The residue that stands out most at this site is a lysine on a target helix, with other lysines not far away. The target is DivK from *Candidatus* Lokiarchaeota archaeon, a response regulator, one of the signalling proteins that bacteria and archaea switch by phosphorylation. The binder is a minibinder of 92 residues.

Target, DivK: MEKKVVVIEDDPKNMKLFKAIIQSIQDVKIYGETRGDRGLILIKKVKPDLIILDIRLPKLDGIEICKQLRRLEDFRETPILAVTAFAMKGDKERILKAGFDEYISKPIKVSEFKKKVRYHLKV
Starting binder: SKDAEEVEEIIDGLLNLLKDALKAKTDKDKRKIVRKARKLVARFRGMGLEPRFERISRKRIRRILRDLKEELPDYGLDYYFGDILDESDDDN

This is the structural model for those sequences.
Amino acid sequence: MEKKVVVIEDDPKNMKLFKAIIQSIQDVKIYGETRGDRGLILIKKVKPDLIILDIRLPKLDGIEICKQLRRLEDFRETPILAVTAFAMKGDKERILKAGFDEYISKPIKVSEFKKKVRYHLKV
Amino acid sequence: SKDAEEVEEIIDGLLNLLKDALKAKTDKDKRKIVRKARKLVARFRGMGLEPRFERISRKRIRRILRDLKEELPDYGLDYYFGDILDESDDDN
């Protein structure tokens, strides 16, 4: 039973780390994009089991992507994890109101990131 | 199982070393990362795991070591880990 994860992240070093952590989990296939607009297209095509989404993306930011996905029946229940460098109180509230299921601050902690991914993939 | 927990610790350790390698600036820091990676892989090699579980775990470790080699070119990862790095991912 292979789970599918989509990661949208424009920093290549962060993308490499996120992919490495997720790929360390057995039976997971990962897809990546660096731009919000291309990321939204990829998400709709793949219909992943989990979405990991940087908030600050060029052109179409992660909050807007999440809002659009939550209006689509196919993605109403899909776990969407926010990843962000901002840990300010107002940012967390805005993120959760947009429909994200979880919030992960940068720089990420490997064990926390891995645990949250496993939890939402139910592995 | 106790073996599964130790493999997870080794994998988390290697992932933290990759995180460090992605931001490492100095030769000293990079050599320290390699020394730590050698210790973690030595722990793995010394575990005496059941063969199928060992193959699965080695594949997971190999993927991380390949990423680590990309970040630390010319720091001897082929020399230290070639037996793991040179294996195919196709089977098992």

That lysine is the target's K16. K13 lies one helical turn before it, and K114 sits on another helix. Between these charges is a greasy patch made by the target's L17, A20, I21 and V110. The starting binder meets the site with two helices. On helix 1, E8 and D12 form salt bridges with K114, L15 and L22 cover greasy surface, and K19 reaches the I108 backbone. On helix 3, E70 and E71 pair with K16, while R60 reaches the S24 backbone.

Structure prediction supplies every pose and every verdict below; none of it is measured. All mutations are in the binder, and each variant is compared with the incumbent, the best design so far.

How would you classify the E71R variant: affinity-enhancing, affinity-reducing or neutral? It is predicted to be strongly affinity-reducing, so the incumbent stays. On helix 3, E71 packs against the target's K16 and forms a salt bridge with it. R71 instead ends up near K13, positive facing positive. D67 picks up a salt bridge with K16, and L22 loses its packing on K13. The likely reason is charge: a basic side chain suits this lysine-rich edge poorly.

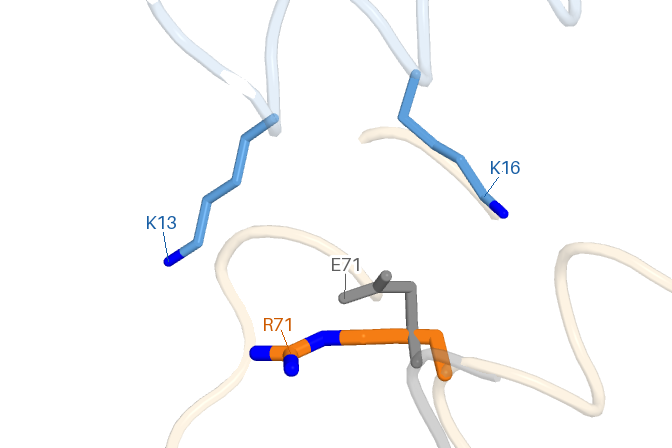
E71R beside the target's K13 and K16, with the old side chain in gray, the new one in orange and the target's residues in blue. Throughout, dashed lines are the polar contacts of just the one model drawn; the text goes by what most predictions agree on, which may be fewer bonds.

Is the variant with E8L and R60L predicted to improve on the incumbent? No, it is a large step backward, and the incumbent stays. E8 on helix 1 has salt bridges with the target's K114 and R118, and R60 on helix 3 hydrogen-bonds to the backbone of S24. Leucine can do neither job, which may be why the model no longer places the binder with any certainty. The pair is tested together, so the blame can't be divided.

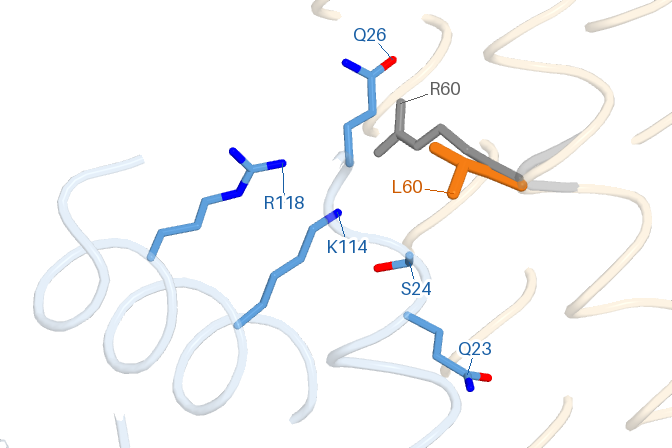
R60L near the target's Q23, S24, Q26, K114 and R118, with the variant laid onto the earlier design's pose.

Up, down or flat: where does R60M take predicted binding? Down, plainly, and the incumbent stays. R60 hydrogen-bonds to the backbone of the target's S24, though it also sits near the like-charged K114 and R118. M60 packs on Q26 instead. Methionine relieves the charge clash but can't replace the hydrogen bond, and that loss probably matters more here.

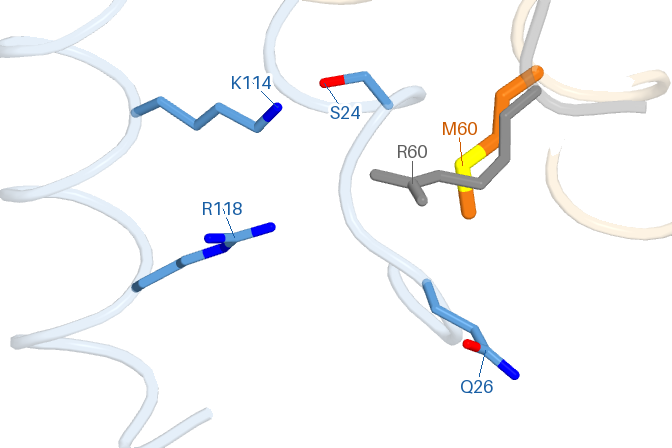
R60M near the target's S24, Q26, K114 and R118.

Quick question: does K19F make the binder bind better? No, it is predicted to bind worse, and the incumbent stays. K19, on helix 1, packs on the target's L17 and hydrogen-bonds to the backbone of I108. F19 keeps the packing and loses the hydrogen bond. An aromatic ring suits L17 well enough, but phenylalanine has no polar group to offer I108, a fair explanation for the drop.

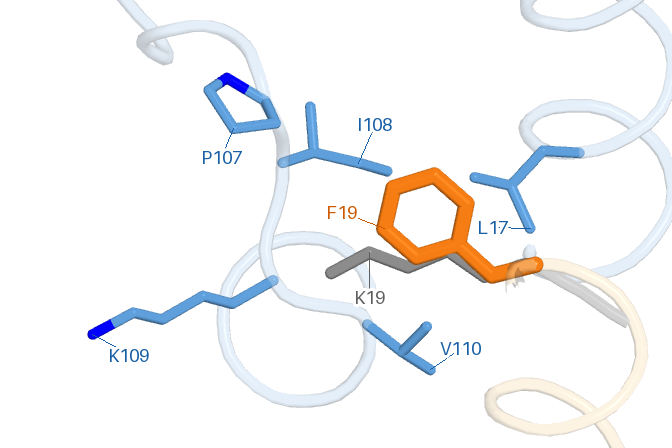
K19F near the target's L17, P107, I108, K109 and V110.

Would E8D, R60G, R63S and D67E together count as an affinity-maturing change? No, predicted affinity stays about flat, and the incumbent is kept. D8 now only grazes the target's K114, and G60 gives up the hydrogen bond to S24. Position 63 brushes Q23 before and after. E67, however, adds a salt bridge with K16 to the packing D67 already had. That gain may offset the losses, though the mutations aren't tested singly.

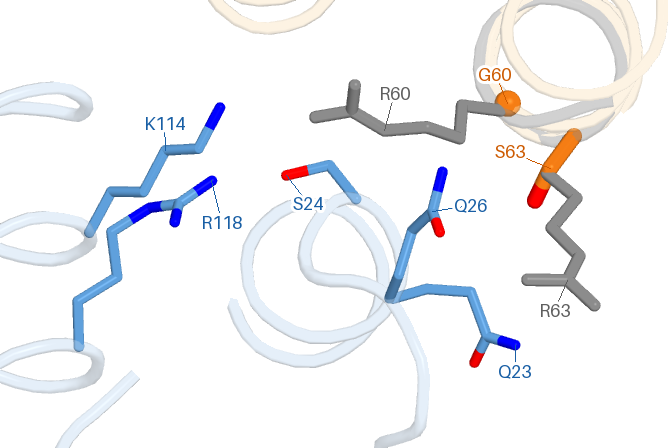
R60G and R63S near the target's Q23, S24, Q26, K114 and R118.

Could I11V, L18Q, L22V and E70Y cost the binder some of its grip? Yes, the predicted grip loosens badly, and the incumbent stays. L22 packs on the target's K13 and L17, E70 forms a salt bridge with K16, and I11 and L18 touch the surface only lightly. The variant has no trustworthy pose. Less greasy bulk at 22 and no charge at 70 could both contribute, but nothing here separates the four.

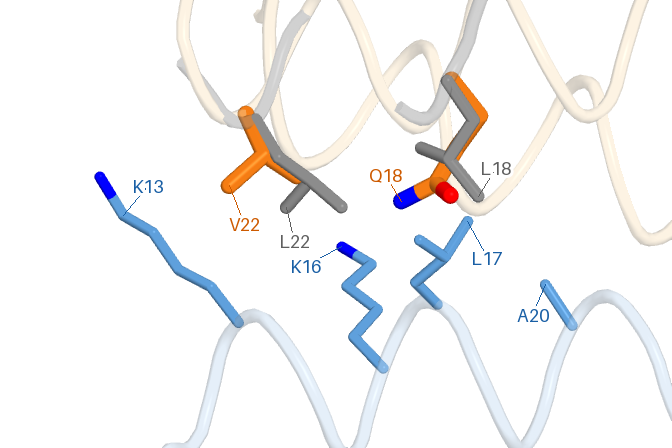
L22V and L18Q near the target's K13, K16, L17 and A20, with the variant laid onto the earlier design's pose.

How would you classify the variant carrying L18H and E71A? As strongly affinity-reducing, by prediction; the incumbent stays. E71 gives the target's K16 both packing and a salt bridge, while L18 lightly touches A20. Alanine is small and uncharged, so it can't answer K16, and histidine is more polar than leucine beside a greasy neighbor. The modelled pose is lost, and either mutation could be at fault.

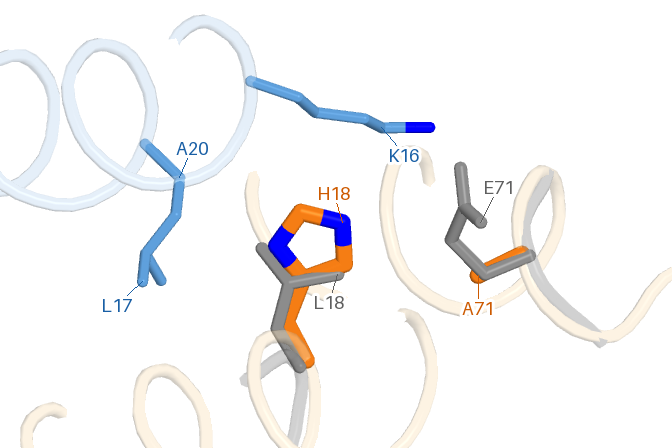
L18H and E71A near the target's K16, L17 and A20, with the variant laid onto the earlier design's pose.

Is the variant with K23E and D67N predicted to improve on the incumbent? Yes, plainly, and it becomes the new incumbent. The contacts hardly say why. Position 23, on helix 1, has no lasting contact in either design, and N67 packs on the target's K16 much as D67 did. One possibility is that trading a positive charge for a negative one at 23 suits a lysine-rich surface, even from a distance.

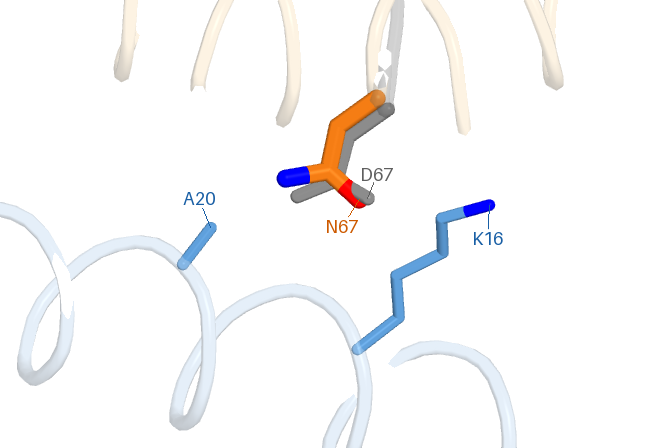
D67N near the target's K16 and A20.

Up, down or flat: what do K19R and E71Y do to predicted binding? It goes down, and far down, so the incumbent stays. R19 keeps both of K19's contacts, the packing on the target's L17 and the hydrogen bond to the I108 backbone. Y71 still packs on K16 but has no charge with which to form the salt bridge. That makes Y71 the likelier culprit, though the two are never separated.

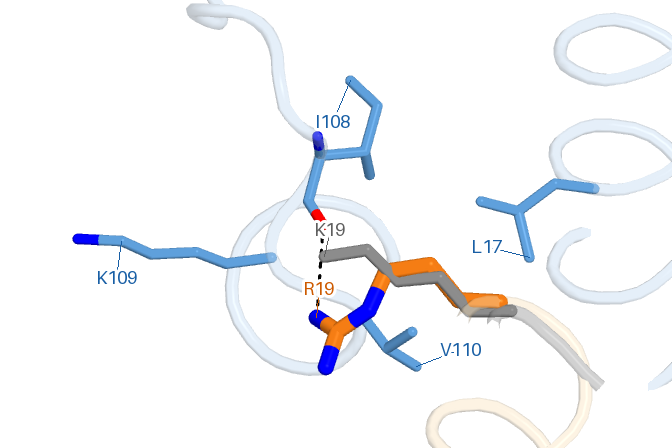
K19R near the target's L17, I108, K109 and V110.

Quick question: does E8R help the binder bind? No, it is predicted to bind far worse, and the incumbent stays. E8 holds the target's K114 through a salt bridge. Arginine turns that attraction into repulsion, the probable reason the model can no longer settle on a pose. With only one mutation made, the result belongs to position 8 alone.

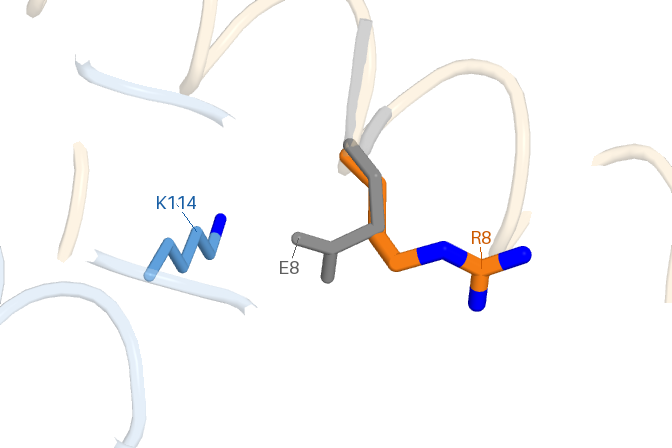
E8R near the target's K114.

Would K19Q be considered an affinity-maturing change? Yes, it is predicted to mature affinity plainly, and it becomes the new incumbent. Q19 keeps both contacts, packing on the target's L17 and hydrogen-bonding to the I108 backbone. What goes is the positive charge. On a surface with this many lysines, a neutral polar side chain is probably more comfortable.

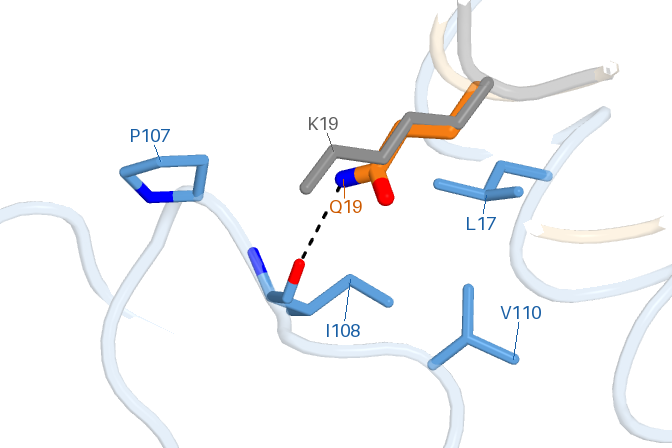
K19Q near the target's L17, P107, I108 and V110.

Could D12E, L18Y, Q19R and E23D cost the binder some grip? Yes, the predicted loss is large, and the incumbent stays. There are gains: Y18 packs on the target's K16, L17 and A20, and D23 forms a salt bridge with K13. But E12 swaps its salt bridge with K114 for packing on S111, R19 loses the hydrogen bond to I108, and E70 loses its salt bridge with K16. The lost polar contacts seem to outweigh the added packing, though no single mutation can be blamed.

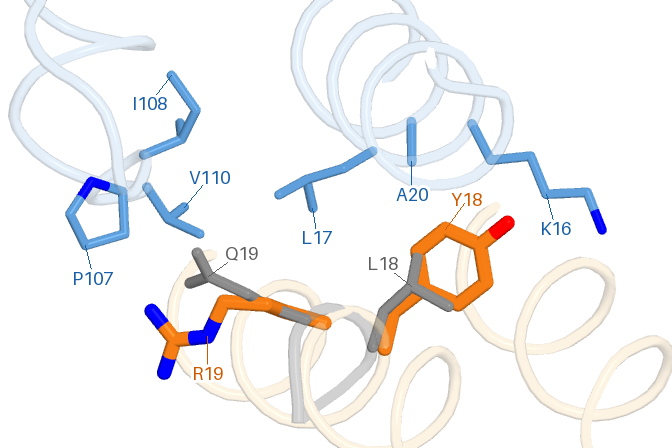
Q19R and L18Y near the target's K16, L17, A20, P107, I108 and V110.

How would you classify Q19M, I56Q, R60N and R63Q taken together? As strongly affinity-reducing, by prediction, so the incumbent stays. M19 still packs on the target's L17 but drops the hydrogen bond to I108. N60, shorter than arginine, only brushes Q23 and S24. Q56 gains packing on Q26, and position 63 changes little. Two lost hydrogen bonds are the likeliest cause, in unknown shares.

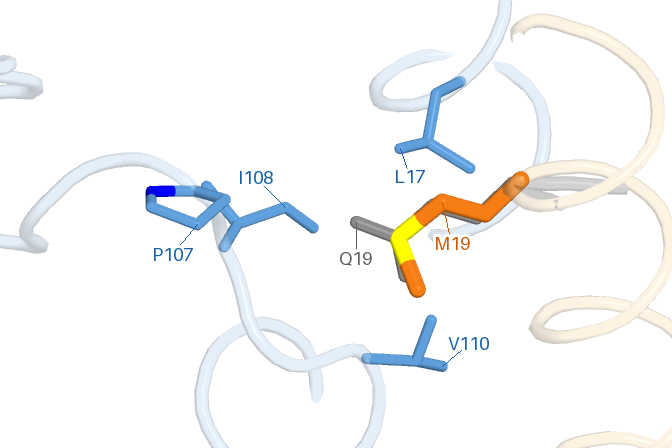
Q19M near the target's L17, P107, I108 and V110.

Is the variant with E8L and L15T predicted to improve on the incumbent? No, it is a large step backward, and the incumbent stays. L15 fills the greasy patch of the target's A20, I21 and V110, while E8 pairs with K114. Threonine is smaller and more polar, and leucine has no charge, so both contacts are likely weakened. No dependable pose remains, and the two effects can't be told apart.

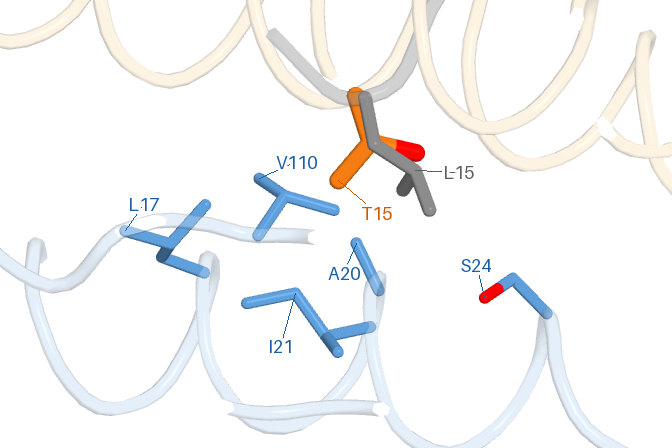
L15T near the target's L17, A20, I21, S24 and V110.

Up, down or flat: where do I11K and R63N take predicted binding? Down, by a wide margin, and the incumbent stays. K11 gains a hydrogen bond to the backbone of the target's S24, but it also brings a positive charge close to K114. R60 loses its own hydrogen bond to S24 and packs there instead. The new charge is a plausible cause; N63, which has no lasting contact, can't be ruled out.

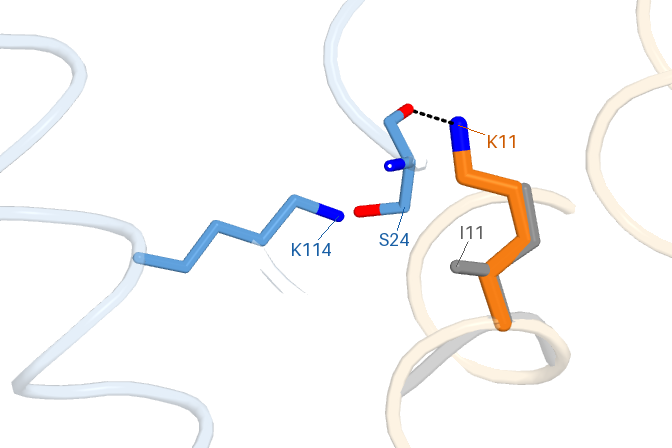
I11K near the target's S24 and K114.

Quick question: do I11E, D12E, N16S and R63F make the binder bind better? No, it is predicted to bind plainly worse, and the incumbent stays. E12 keeps the salt bridge with the target's K114 and adds packing, and F63 packs on A20 and Q23. Against that, S16 gives V110 less cover than N16, and R60 loses its hydrogen bond to S24. Those losses may explain the drop, but the mutations come as a set.

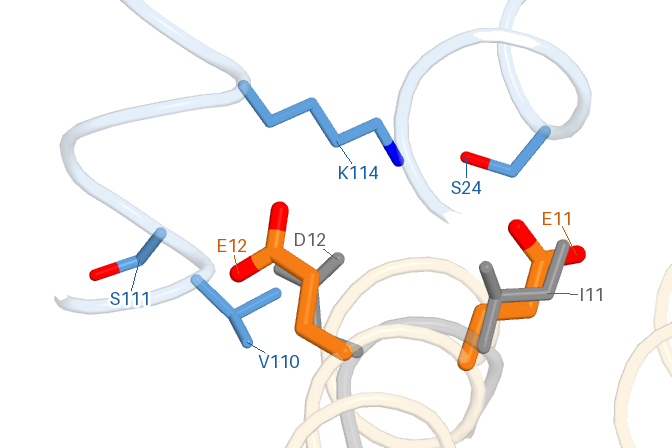
D12E and I11E near the target's S24, V110, S111 and K114.

Would E54D, S57N, Y79K and D86N count as an affinity-maturing change? Yes, predicted affinity plainly rises, and this variant becomes the new incumbent. None of the four positions, on helices 3 and 4, has a lasting contact with the target before or after. The contacts therefore don't explain the gain, and nothing shows which mutation matters.

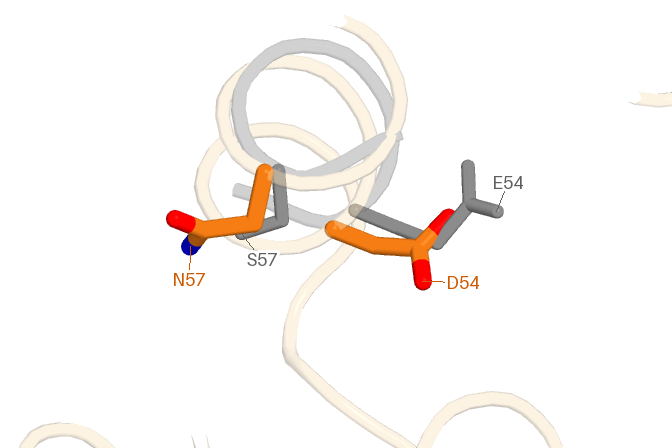
S57N and E54D, with no target residue close enough to be drawn.

Could N16Y, L18P, R60S and R63D cost the binder some of its grip? Yes, the predicted grip loosens severely, and the incumbent stays. N16 packs on the target's V110, and R60 hydrogen-bonds to S24 and packs on Q26. The variant has no reliable pose. Proline tends to break helices, and position 18 is within helix 1, so L18P is a strong suspect, though not an isolated one.

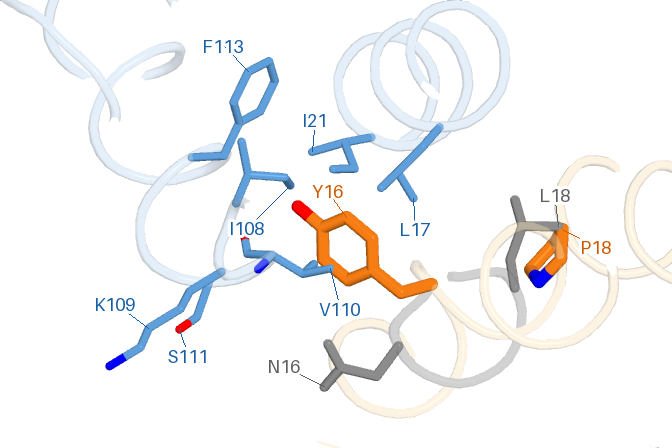
N16Y and L18P near the target's L17, I21, I108, K109, V110, S111 and F113, with the variant laid onto the earlier design's pose.

The best design overall is the last incumbent, which carries K19Q, K23E, E54D, S57N, D67N, Y79K and D86N. It is predicted to bind far better than the starting binder.

Final binder: SKDAEEVEEIIDGLLNLLQDALEAKTDKDKRKIVRKARKLVARFRGMGLEPRFDRINRKRIRRILRNLKEELPDYGLDKYFGDILNESDDDN

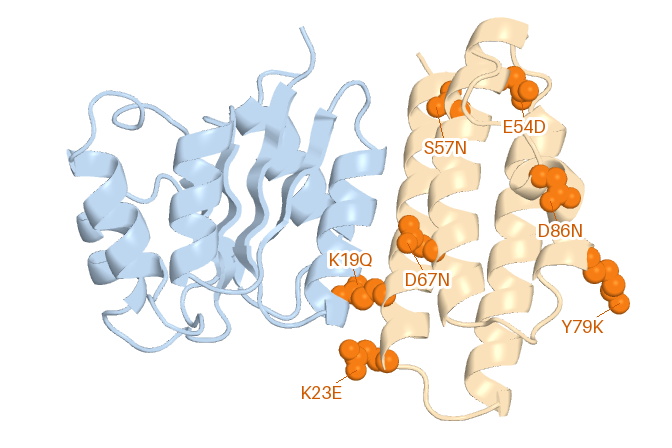
The whole final complex, with the target in pale blue, the binder in pale orange and the side chains that differ from the start as orange spheres.

So what does this target want from a binder? The predictions favor acids facing its lysines. Position 8 needs a negative charge toward K114, since arginine alone there is very costly; aspartate is tolerated only within a mixed set. Position 71 needs one toward K16, where arginine alone also fails badly. D12 and E70 appear to do similar work, but they are tested only in company.

Between the charges, the predictions favor leucine at 15 and 22 against the greasy patch, again on evidence from combined mutations. Position 19 wants a side chain that can both pack on L17 and hydrogen-bond to the I108 backbone without adding charge: glutamine beats lysine, and phenylalanine falls short. At 60, arginine does better than methionine, yet glycine passes in one mixed set, so its hydrogen bond to S24 looks useful rather than indispensable.

What to avoid is new positive charge facing the lysines, greasy replacements for side chains that make polar contacts, and proline within helix 1. Mutations away from the interface deserve a look too, because one such set is predicted to help for reasons the contacts don't reveal.